Scientist: The target is a phosphatase from Streptomyces, possibly a single domain of it, and the binder is a 93-residue minibinder.
Target sequence: MSDTVEPGPAARSQLSPERMDEVRDVLHRLLTAPAPADLPLHQLLVDARRALTDVLTERDALVAANAEAAEELAAWVGAL
Starting binder: SEEEKTEKLVKKIKKKAEKIKKIQEETIKKAPNPESPNVKFLNFITNLALKFINYALALHKKGVKIDVEGSLELLDQVEKALKEELEIVKKEN

Structure prediction before any mutation:
């Protein structure tokens, strides 16, 4: 049974606050990565695929639950 | 051969990425408000997914092993989300 206090968008998320922070960091690293070069990219690509999958899966869950929660996720992504 | 299987999947990745770009362009073109959070989200996430693909393909050209099945799964997820949004924007028009 959930608490009677309704917390914000992060509490409705299926991603923990810690995972959301990791996703933000990984997507920012992908966003700002230079052109493909001699970077140690393997781990970034592993992390980036997982982060993109997590965000899209979260979107699908929120759309199924309600449109307001999906718009809150979209606003959160826009602050990256 | 294993190399032939990988190259077949790489070609599929490239083809799906091109299809995704077309769906993305159509969604933006038909959206009544392309600045809406859902359209902006999908446009931003699609661009990041395509950047991920460009890096993966660049590594593949250098002989570095990439996760081709994971890449295809991601692209399928992006395509599904874009098609869902495209259907919504068509109804709003």
């Amino acid at each position: 049974m959930s608490d009677t206090v309704e917390p914000g968008p992060a509490a409705r998320s299926q991603l923990s606050p810690e995972r959301m922070d990791e996703v933000r960091d990984v997507l920012h690293r992908l966003l700002t990565a230079p052109a493909p070069a001699d970077l140690p990219l393997h781990q970034l690509l592993v992390d980036a695929r997982r982060a993109l999958t997590d965000v899209l899966t979260e979107r699908d869950a929120l759309v199924a639950a309600n449109a307001e929660a999906a718009e809150e996720l979209a606003a959160w992504v826009g602050a990256l | 051969s294993e190399e032939e299987k990988t190259e077949k999947l790489v070609k599929k990745i490239k083809k799906k990425a091109e299809k995704i770009k077309k769906i993305q362009e159509e969604t933006i073109k038909k959206a009544p408000n392309p600045e809406s959070p859902n359209v902006k989200f999908l446009n931003f996430i699609t661009n990041l997914a395509l950047k991920f693909i460009n890096y993966a393909l660049a590594l593949h050209k250098k002989g570095v092993k990439i996760d081709v099945e994971g890449s295809l799964e991601l692209l399928d997820q992006v395509e599904k989300a874009l098609k869902e949004e495209l259907e919504i924007v068509k109804k709003e028009n």
Every structure and every binding outcome we discuss here is a computer prediction, not a laboratory measurement.

Scientist: The starting design is the first parent. Is its interaction with the target likely to be reinforced by I45N/K51M?

Colleague: Both residues sit on the binder's helix 2. In the parent, Ile45 lies against the target's Leu52, Val55, Leu56 and Val77. Lys51 hydrogen-bonds to the backbone of the target's Leu30, Leu31 and Ala33, and its chain rests on Leu30. The prediction is no: binding is likely undermined, and by a large margin. The model finds no placement it trusts for this mutant, so there are no new contacts to read. A likely reason is that Asn45 puts a polar group where the target offers only greasy side chains, but Met51 also gives up a charge, and the pair can't be separated. The parent stays.

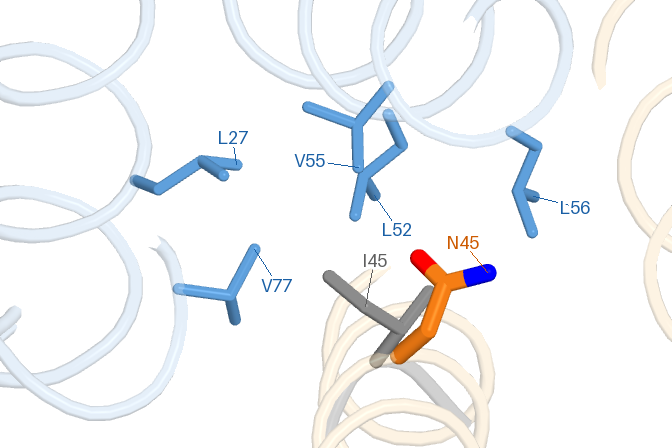
I45N is shown with the old side chain in gray, the new one in orange and the target's Leu27, Leu52, Val55, Leu56 and Val77 in blue, the mutant being laid onto the earlier design's pose. Only one of the repeated predictions is pictured each time, with dashes for its possible hydrogen bonds; the description keeps to bonds found in a majority of the models.

Scientist: How would binding to the target shift if the binder took on F44V/Y55F?

Colleague: These are helix 2 again. Phe44 touches the target's Leu31 and Val77. Tyr55 reaches into a pocket formed by the target's Leu30, Ala33, Ala35, Pro36, Leu41 and Leu45, and hydrogen-bonds to the backbone of Ala33 and Pro34. Binding would probably strengthen, so this double mutant becomes the parent. Val44 keeps only Val77. Phe55 keeps all the pocket's packing but loses the hydrogen bonds. Perhaps a ring without a hydroxyl suits so greasy a pocket better, though the two swaps came together and neither can claim the credit.

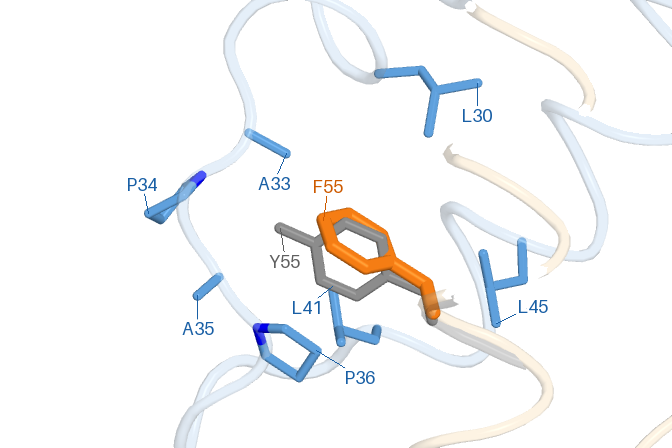
Y55F is shown with the target's Leu30, Ala33, Pro34, Ala35, Pro36, Leu41 and Leu45.

Scientist: Rate N38I/K51N/F52I as a modification to that new parent.

Colleague: All three are on helix 2. Asn38, near its start, only grazes the target's Val63 and Ala70. Lys51 still holds the backbone of the target's Leu30, Leu31 and Ala33, and Phe52 lies against the target's Leu45 and Arg49. The rating is harmful, most likely, and severely so. Once more the model gives no placement it trusts, so the new contacts are unknown. One plausible factor is that Asn51 is shorter than lysine and uncharged, so it may not reach the same backbone. The blame can't be divided among three swaps, and the parent is kept.

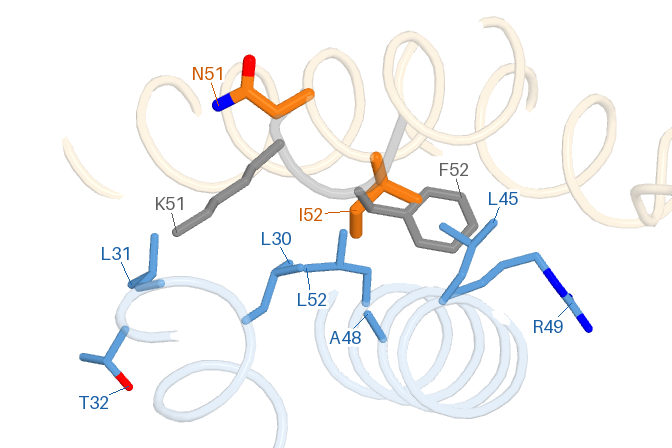
F52I and K51N are shown with the target's Leu30, Leu31, Thr32, Leu45, Ala48, Arg49 and Leu52.

Scientist: Should the N38D mutant bind the target worse than the parent?

Colleague: This one tests position 38 alone, where Asn38 makes only light contact with the target's Val63 and Ala70. The prediction is no, about the same as the parent. Asp38 forms a salt bridge with the target's Arg59, as opposite charges would suggest, while the neighboring Pro37 of the binder loses its contact with the target's Ala70. The gain and the loss may roughly cancel. The parent is unchanged.

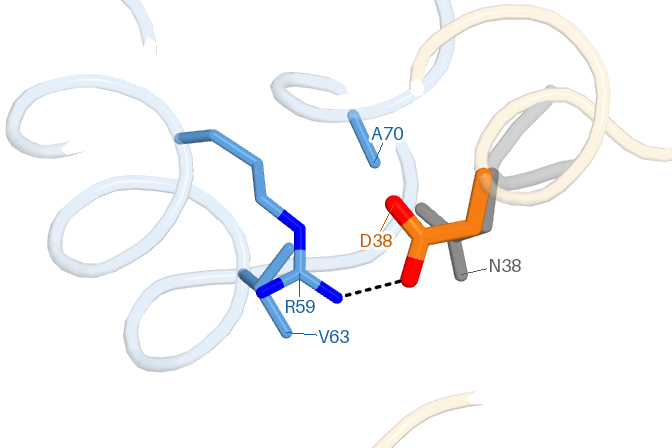
N38D is shown with the target's Arg59, Val63 and Ala70.

Scientist: Does F55W/L59M/E85P weaken or strengthen binding to the target?

Colleague: Phe55 fills the pocket of the target's Leu30, Ala33, Ala35, Pro36, Leu41 and Leu45. One helical turn on, Leu59 touches the target's Leu41 and Leu45. Glu85, on helix 3, is only loosely near the target's Arg59. The swaps weaken it, according to the prediction. Trp55 picks up the target's Pro34 and Leu44 but drops Leu30 and Ala35, Met59 keeps only Leu45, and Pro85 has no lasting contact. Proline tends to disturb a helix, which may contribute, but the three effects are tangled. The parent stays.

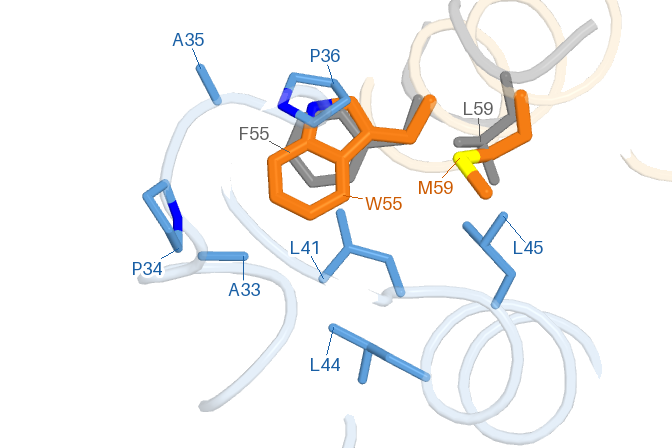
F55W and L59M are shown with the target's Ala33, Pro34, Ala35, Pro36, Leu41, Leu44 and Leu45.

Scientist: Is the interaction likely to be reinforced by F41K/K51Y?

Colleague: Phe41, on helix 2, packs against the target's Val55, Arg59, Leu73 and Val77. Lys51 makes the backbone hydrogen bonds already described. No, it is likely undermined, and heavily. The model can't place this mutant with confidence either. Lys41 would bring a positive charge close to the target's Arg59, which is also positive, and that repulsion is a reasonable suspicion. Losing Lys51 may matter just as much, so the cause remains shared. The parent holds.

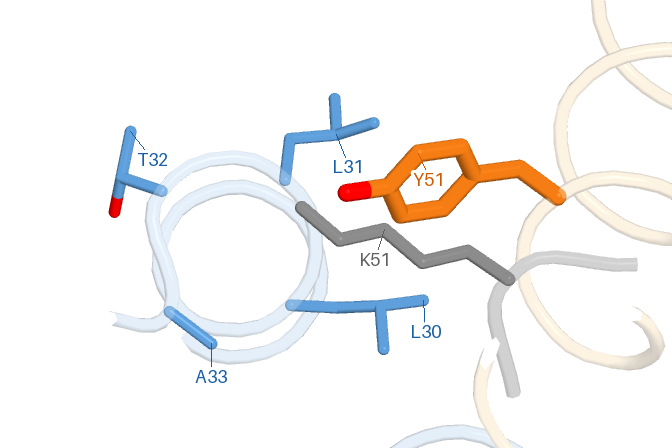
K51Y is shown with the target's Leu30, Leu31, Thr32 and Ala33.

Scientist: How would binding shift if the binder took on L48T/F52I?

Colleague: Leu48 sits mid-helix 2 against the target's Leu27, Leu30 and Leu31, and Phe52 lies on the target's Leu45 and Arg49. It would likely weaken. Thr48 loses all three leucines and touches only the target's Leu52. Ile52 trades its old partners for the target's Leu30, Ala48 and Leu52. Threonine is smaller and more polar than leucine, so it probably fills the leucine cluster poorly, although Ile52 arrived with it and may share the fault. We keep the parent.

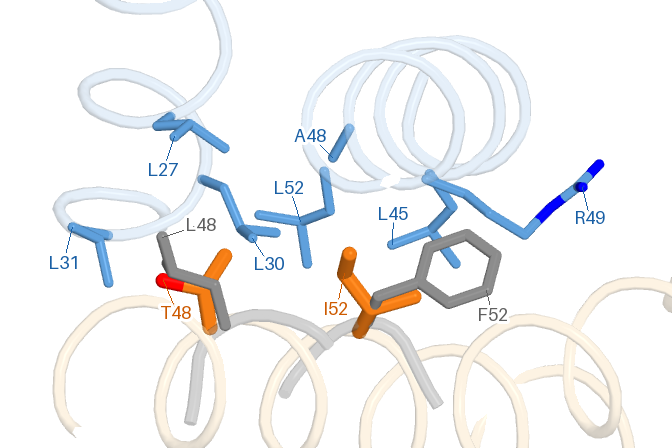
F52I and L48T are shown with the target's Leu27, Leu30, Leu31, Leu45, Ala48, Arg49 and Leu52.

Scientist: Rate A56I/K80R as a modification to the binder's binding.

Colleague: Ala56, on helix 2, just brushes the target's Leu45. Lys80, on helix 3, is loosely near the target's Asp60. Harmful, most likely, and by a wide margin. Ile56 still only brushes Leu45. Arg80 does form a salt bridge with Asp60, but it also lies near the target's Arg59, a like charge. The whole binder shifts on the target, and Pro37 loses its contacts there. These local changes don't really explain so large a predicted drop. The parent remains.

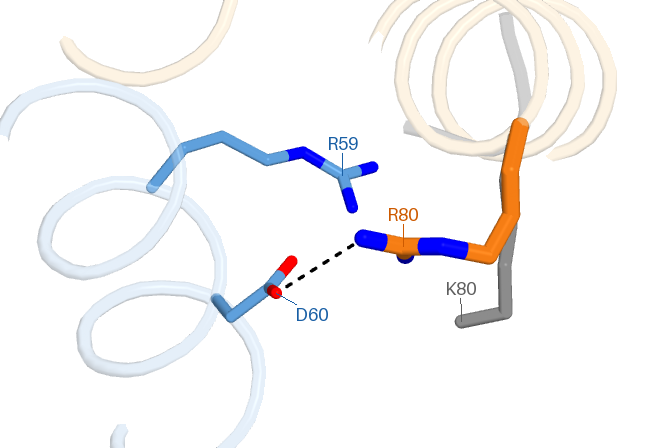
K80R is shown with the target's Arg59 and Asp60, the old binder being laid onto the new pose.

Scientist: Should the N38E mutant bind worse than the parent?

Colleague: It's the same spot as N38D, with Asn38 grazing the target's Val63 and Ala70, but glutamate is one carbon longer than aspartate. No, about the same as the parent is the expectation. Glu38 also forms a salt bridge with the target's Arg59. Meanwhile the binder's Pro37 loses the target's Ala70, and its Gln77 loses a hydrogen bond to the backbone of the target's Thr53. At this position, then, an added salt bridge doesn't appear to buy predicted affinity at either length. The parent is unchanged.

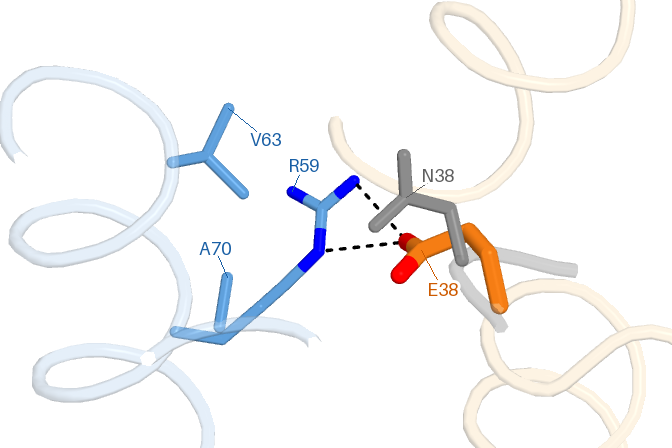
N38E is shown with the target's Arg59, Val63 and Ala70.

Scientist: Does F55V weaken or strengthen binding?

Colleague: This is a clean test of the pocket residue, with Phe55 touching the target's Leu30, Ala33, Ala35, Pro36, Leu41 and Leu45. It weakens, by prediction. Val55 keeps only the target's Leu45. Valine is greasy too, so the likely shortfall is size: it is too small to fill the space the ring occupied. The parent keeps Phe55.

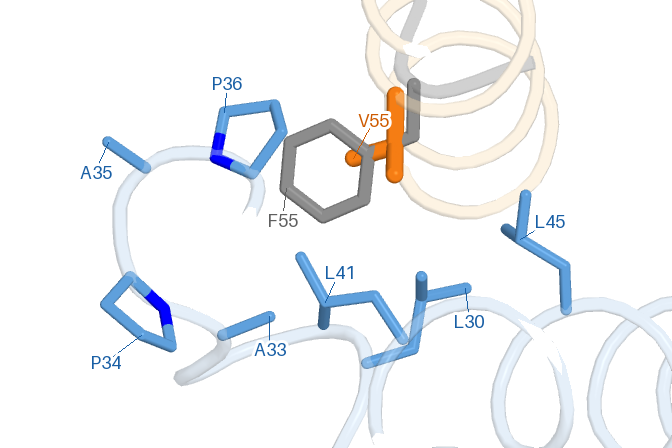
F55V is shown with the target's Leu30, Ala33, Pro34, Ala35, Pro36, Leu41 and Leu45.

Scientist: Is the interaction likely to be reinforced by F52Y?

Colleague: Phe52 packs on the target's Leu45 and Arg49, and this swap adds only a hydroxyl to the ring. No, it is likely left as is. Tyr52 touches the same two target residues. The aromatic ring is preserved, which probably accounts for the steady result. With nothing gained, the parent isn't replaced.

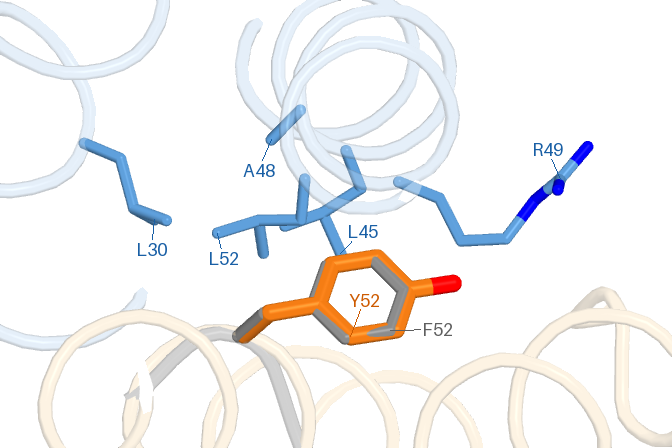
F52Y is shown with the target's Leu30, Leu45, Ala48, Arg49 and Leu52.

Scientist: How would binding shift if the binder took on P37A?

Colleague: Pro37 is at the start of helix 2, against the target's Ala70 and Glu71. Binding would probably strengthen, and this mutant becomes the parent. Ala37 itself only skims the target's Glu71, Ala74 and Ala75. Elsewhere, the binder's Phe41 gains the target's Leu56 and Ala74 but loses Leu73, and Lys80 forms a salt bridge with the target's Asp60. The smaller side chain may let its surroundings settle better, but contacts are lost as well as gained, so that is tentative.

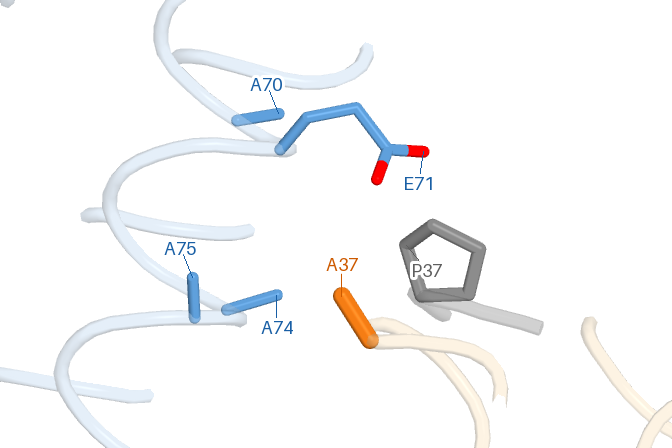
P37A is shown with the target's Ala70, Glu71, Ala74 and Ala75.

Scientist: Rate I45K on this new parent.

Colleague: Ile45 now lies against the target's Leu52, Leu56 and Val77, and it is the only residue changed. Harmful, most likely, with a large predicted loss. The model has no trustworthy placement for Lys45. The probable reason is that a charged side chain is poorly matched to a greasy patch. The parent stays.

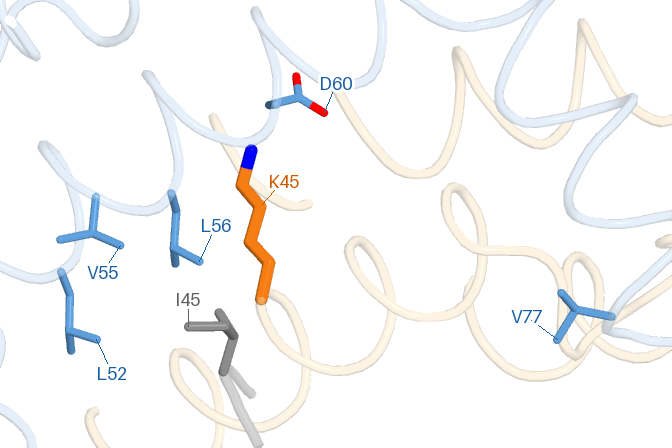
I45K is shown with the target's Leu52, Val55, Leu56, Asp60 and Val77.

Scientist: Should the A37P/S71D/Q77K mutant bind worse than the parent?

Colleague: Ala37 skims the target's Glu71, Ala74 and Ala75. Ser71, on helix 3, barely meets the target's Arg49. Gln77, also on helix 3, packs on the target's Leu56 and hydrogen-bonds to Thr57. Yes, worse than the parent, it is predicted. Pro37 recovers the target's Ala70 and Glu71, and Asp71 forms a salt bridge with Arg49. Lys77 keeps the bond to Thr57 but exchanges Leu56 for Thr53, and the binder's Lys80 loses its salt bridge with the target's Asp60. Restoring the proline reverses a swap that had looked favorable, which fits the result without proving the cause. The parent is kept.

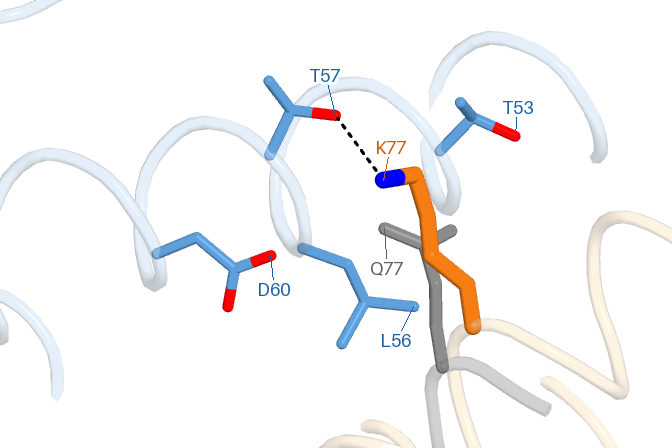
Q77K is shown with the target's Thr53, Leu56, Thr57 and Asp60.

Scientist: Does F41E/L42M/S71D weaken or strengthen binding?

Colleague: Phe41 packs on the target's Val55, Leu56, Arg59, Ala74 and Val77. Its neighbor Leu42 lightly touches Arg59, and Ser71 barely meets the target's Arg49. It strengthens, by prediction, and the triple mutant becomes the parent. Glu41 gives up Val55 and Leu56, keeps the other three and adds a salt bridge with Arg59. Met42 packs on Arg59, and Asp71 forms a salt bridge with Arg49. Placing negative charges beside the target's arginines is the likely theme, though no single swap is isolated. Asp71 also appeared in the weaker A37P/S71D/Q77K mutant, so it doesn't guarantee a gain.

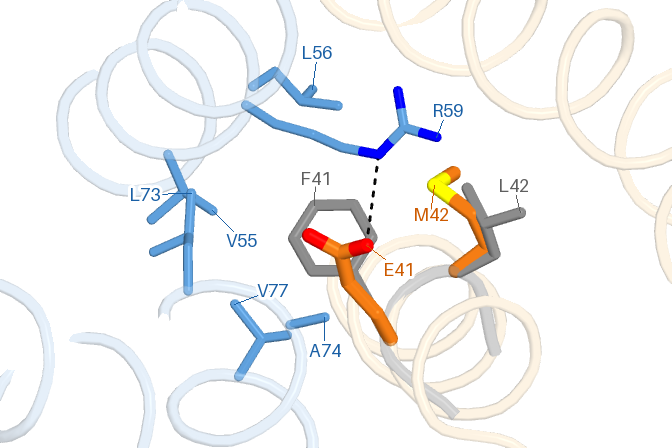
F41E and L42M are shown with the target's Val55, Leu56, Arg59, Leu73, Ala74 and Val77.

Scientist: Is the interaction likely to be reinforced by E41D/L59I/Q77T?

Colleague: Glu41 packs on the target's Arg59, Ala74 and Val77 and pairs with Arg59. Leu59 touches the target's Leu41 and Leu45, while Gln77 packs on Leu56 and bonds to Thr57. No, it is likely undermined, and by a lot. Asp41 has no lasting contact with the target, Ile59 keeps both leucines, and Thr77 keeps Leu56 but loses the hydrogen bond. Aspartate keeps the charge but is one carbon shorter, so it may fall short of Arg59. Thr77 could contribute too. The parent stands.

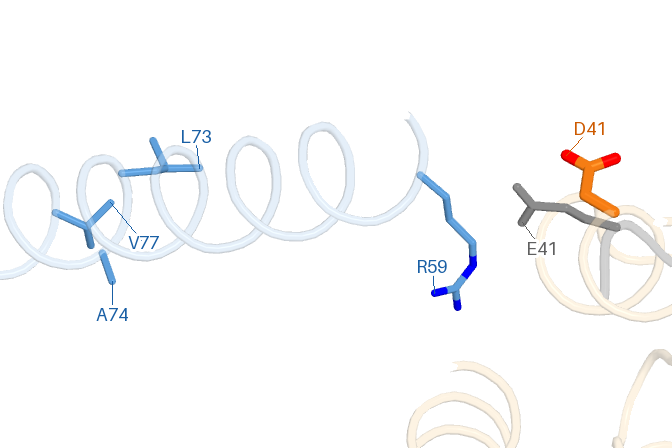
E41D is shown with the target's Arg59, Leu73, Ala74 and Val77.

Scientist: Which design is the overall best, then?

Colleague: The F41E/L42M/S71D mutant, which also carries F44V, Y55F and P37A from earlier. It is predicted to bind far better than the starting design.
Final binder: SEEEKTEKLVKKIKKKAEKIKKIQEETIKKAPNPESANVKEMNVITNLALKFINFALALHKKGVKIDVEGDLELLDQVEKALKEELEIVKKEN

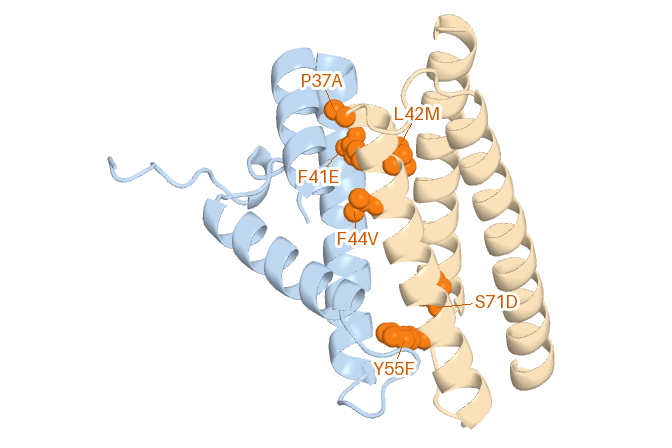
The whole final complex is shown with the target in pale blue, the binder in pale orange and the side chains that differ from the start as orange spheres.

Scientist: What does this target want from a binder?

Colleague: The predictions favor a helix 2 with a greasy face. Position 45 needs a greasy side chain such as isoleucine: lysine alone was predicted to be very damaging. Position 55 wants a large aromatic, with phenylalanine preferred over valine; tryptophan appeared only in a weaker triple mutant. Position 52 accepts phenylalanine or tyrosine. Leucine at 48 suits the target's Leu27, Leu30 and Leu31, though its replacement was tested only alongside F52I.

Keep Lys51 for the target's exposed backbone. Every mutant that lost it fared far worse, always with other swaps present. Around the target's arginines, favor negative charge with enough reach: Glu41 beside Arg59, and Asp71 beside Arg49. That advice is softer, because those swaps came in groups, and acids at position 38 paired with Arg59 without any predicted benefit. On helix 3, Lys80 can pair with the target's Asp60, and Gln77 with Thr57.

Avoid polar or charged residues in the greasy patch, positive charge near Arg59, and small side chains in the aromatic pocket. Alanine is favored over proline at 37. And don't simply count contacts: some favored swaps lost several.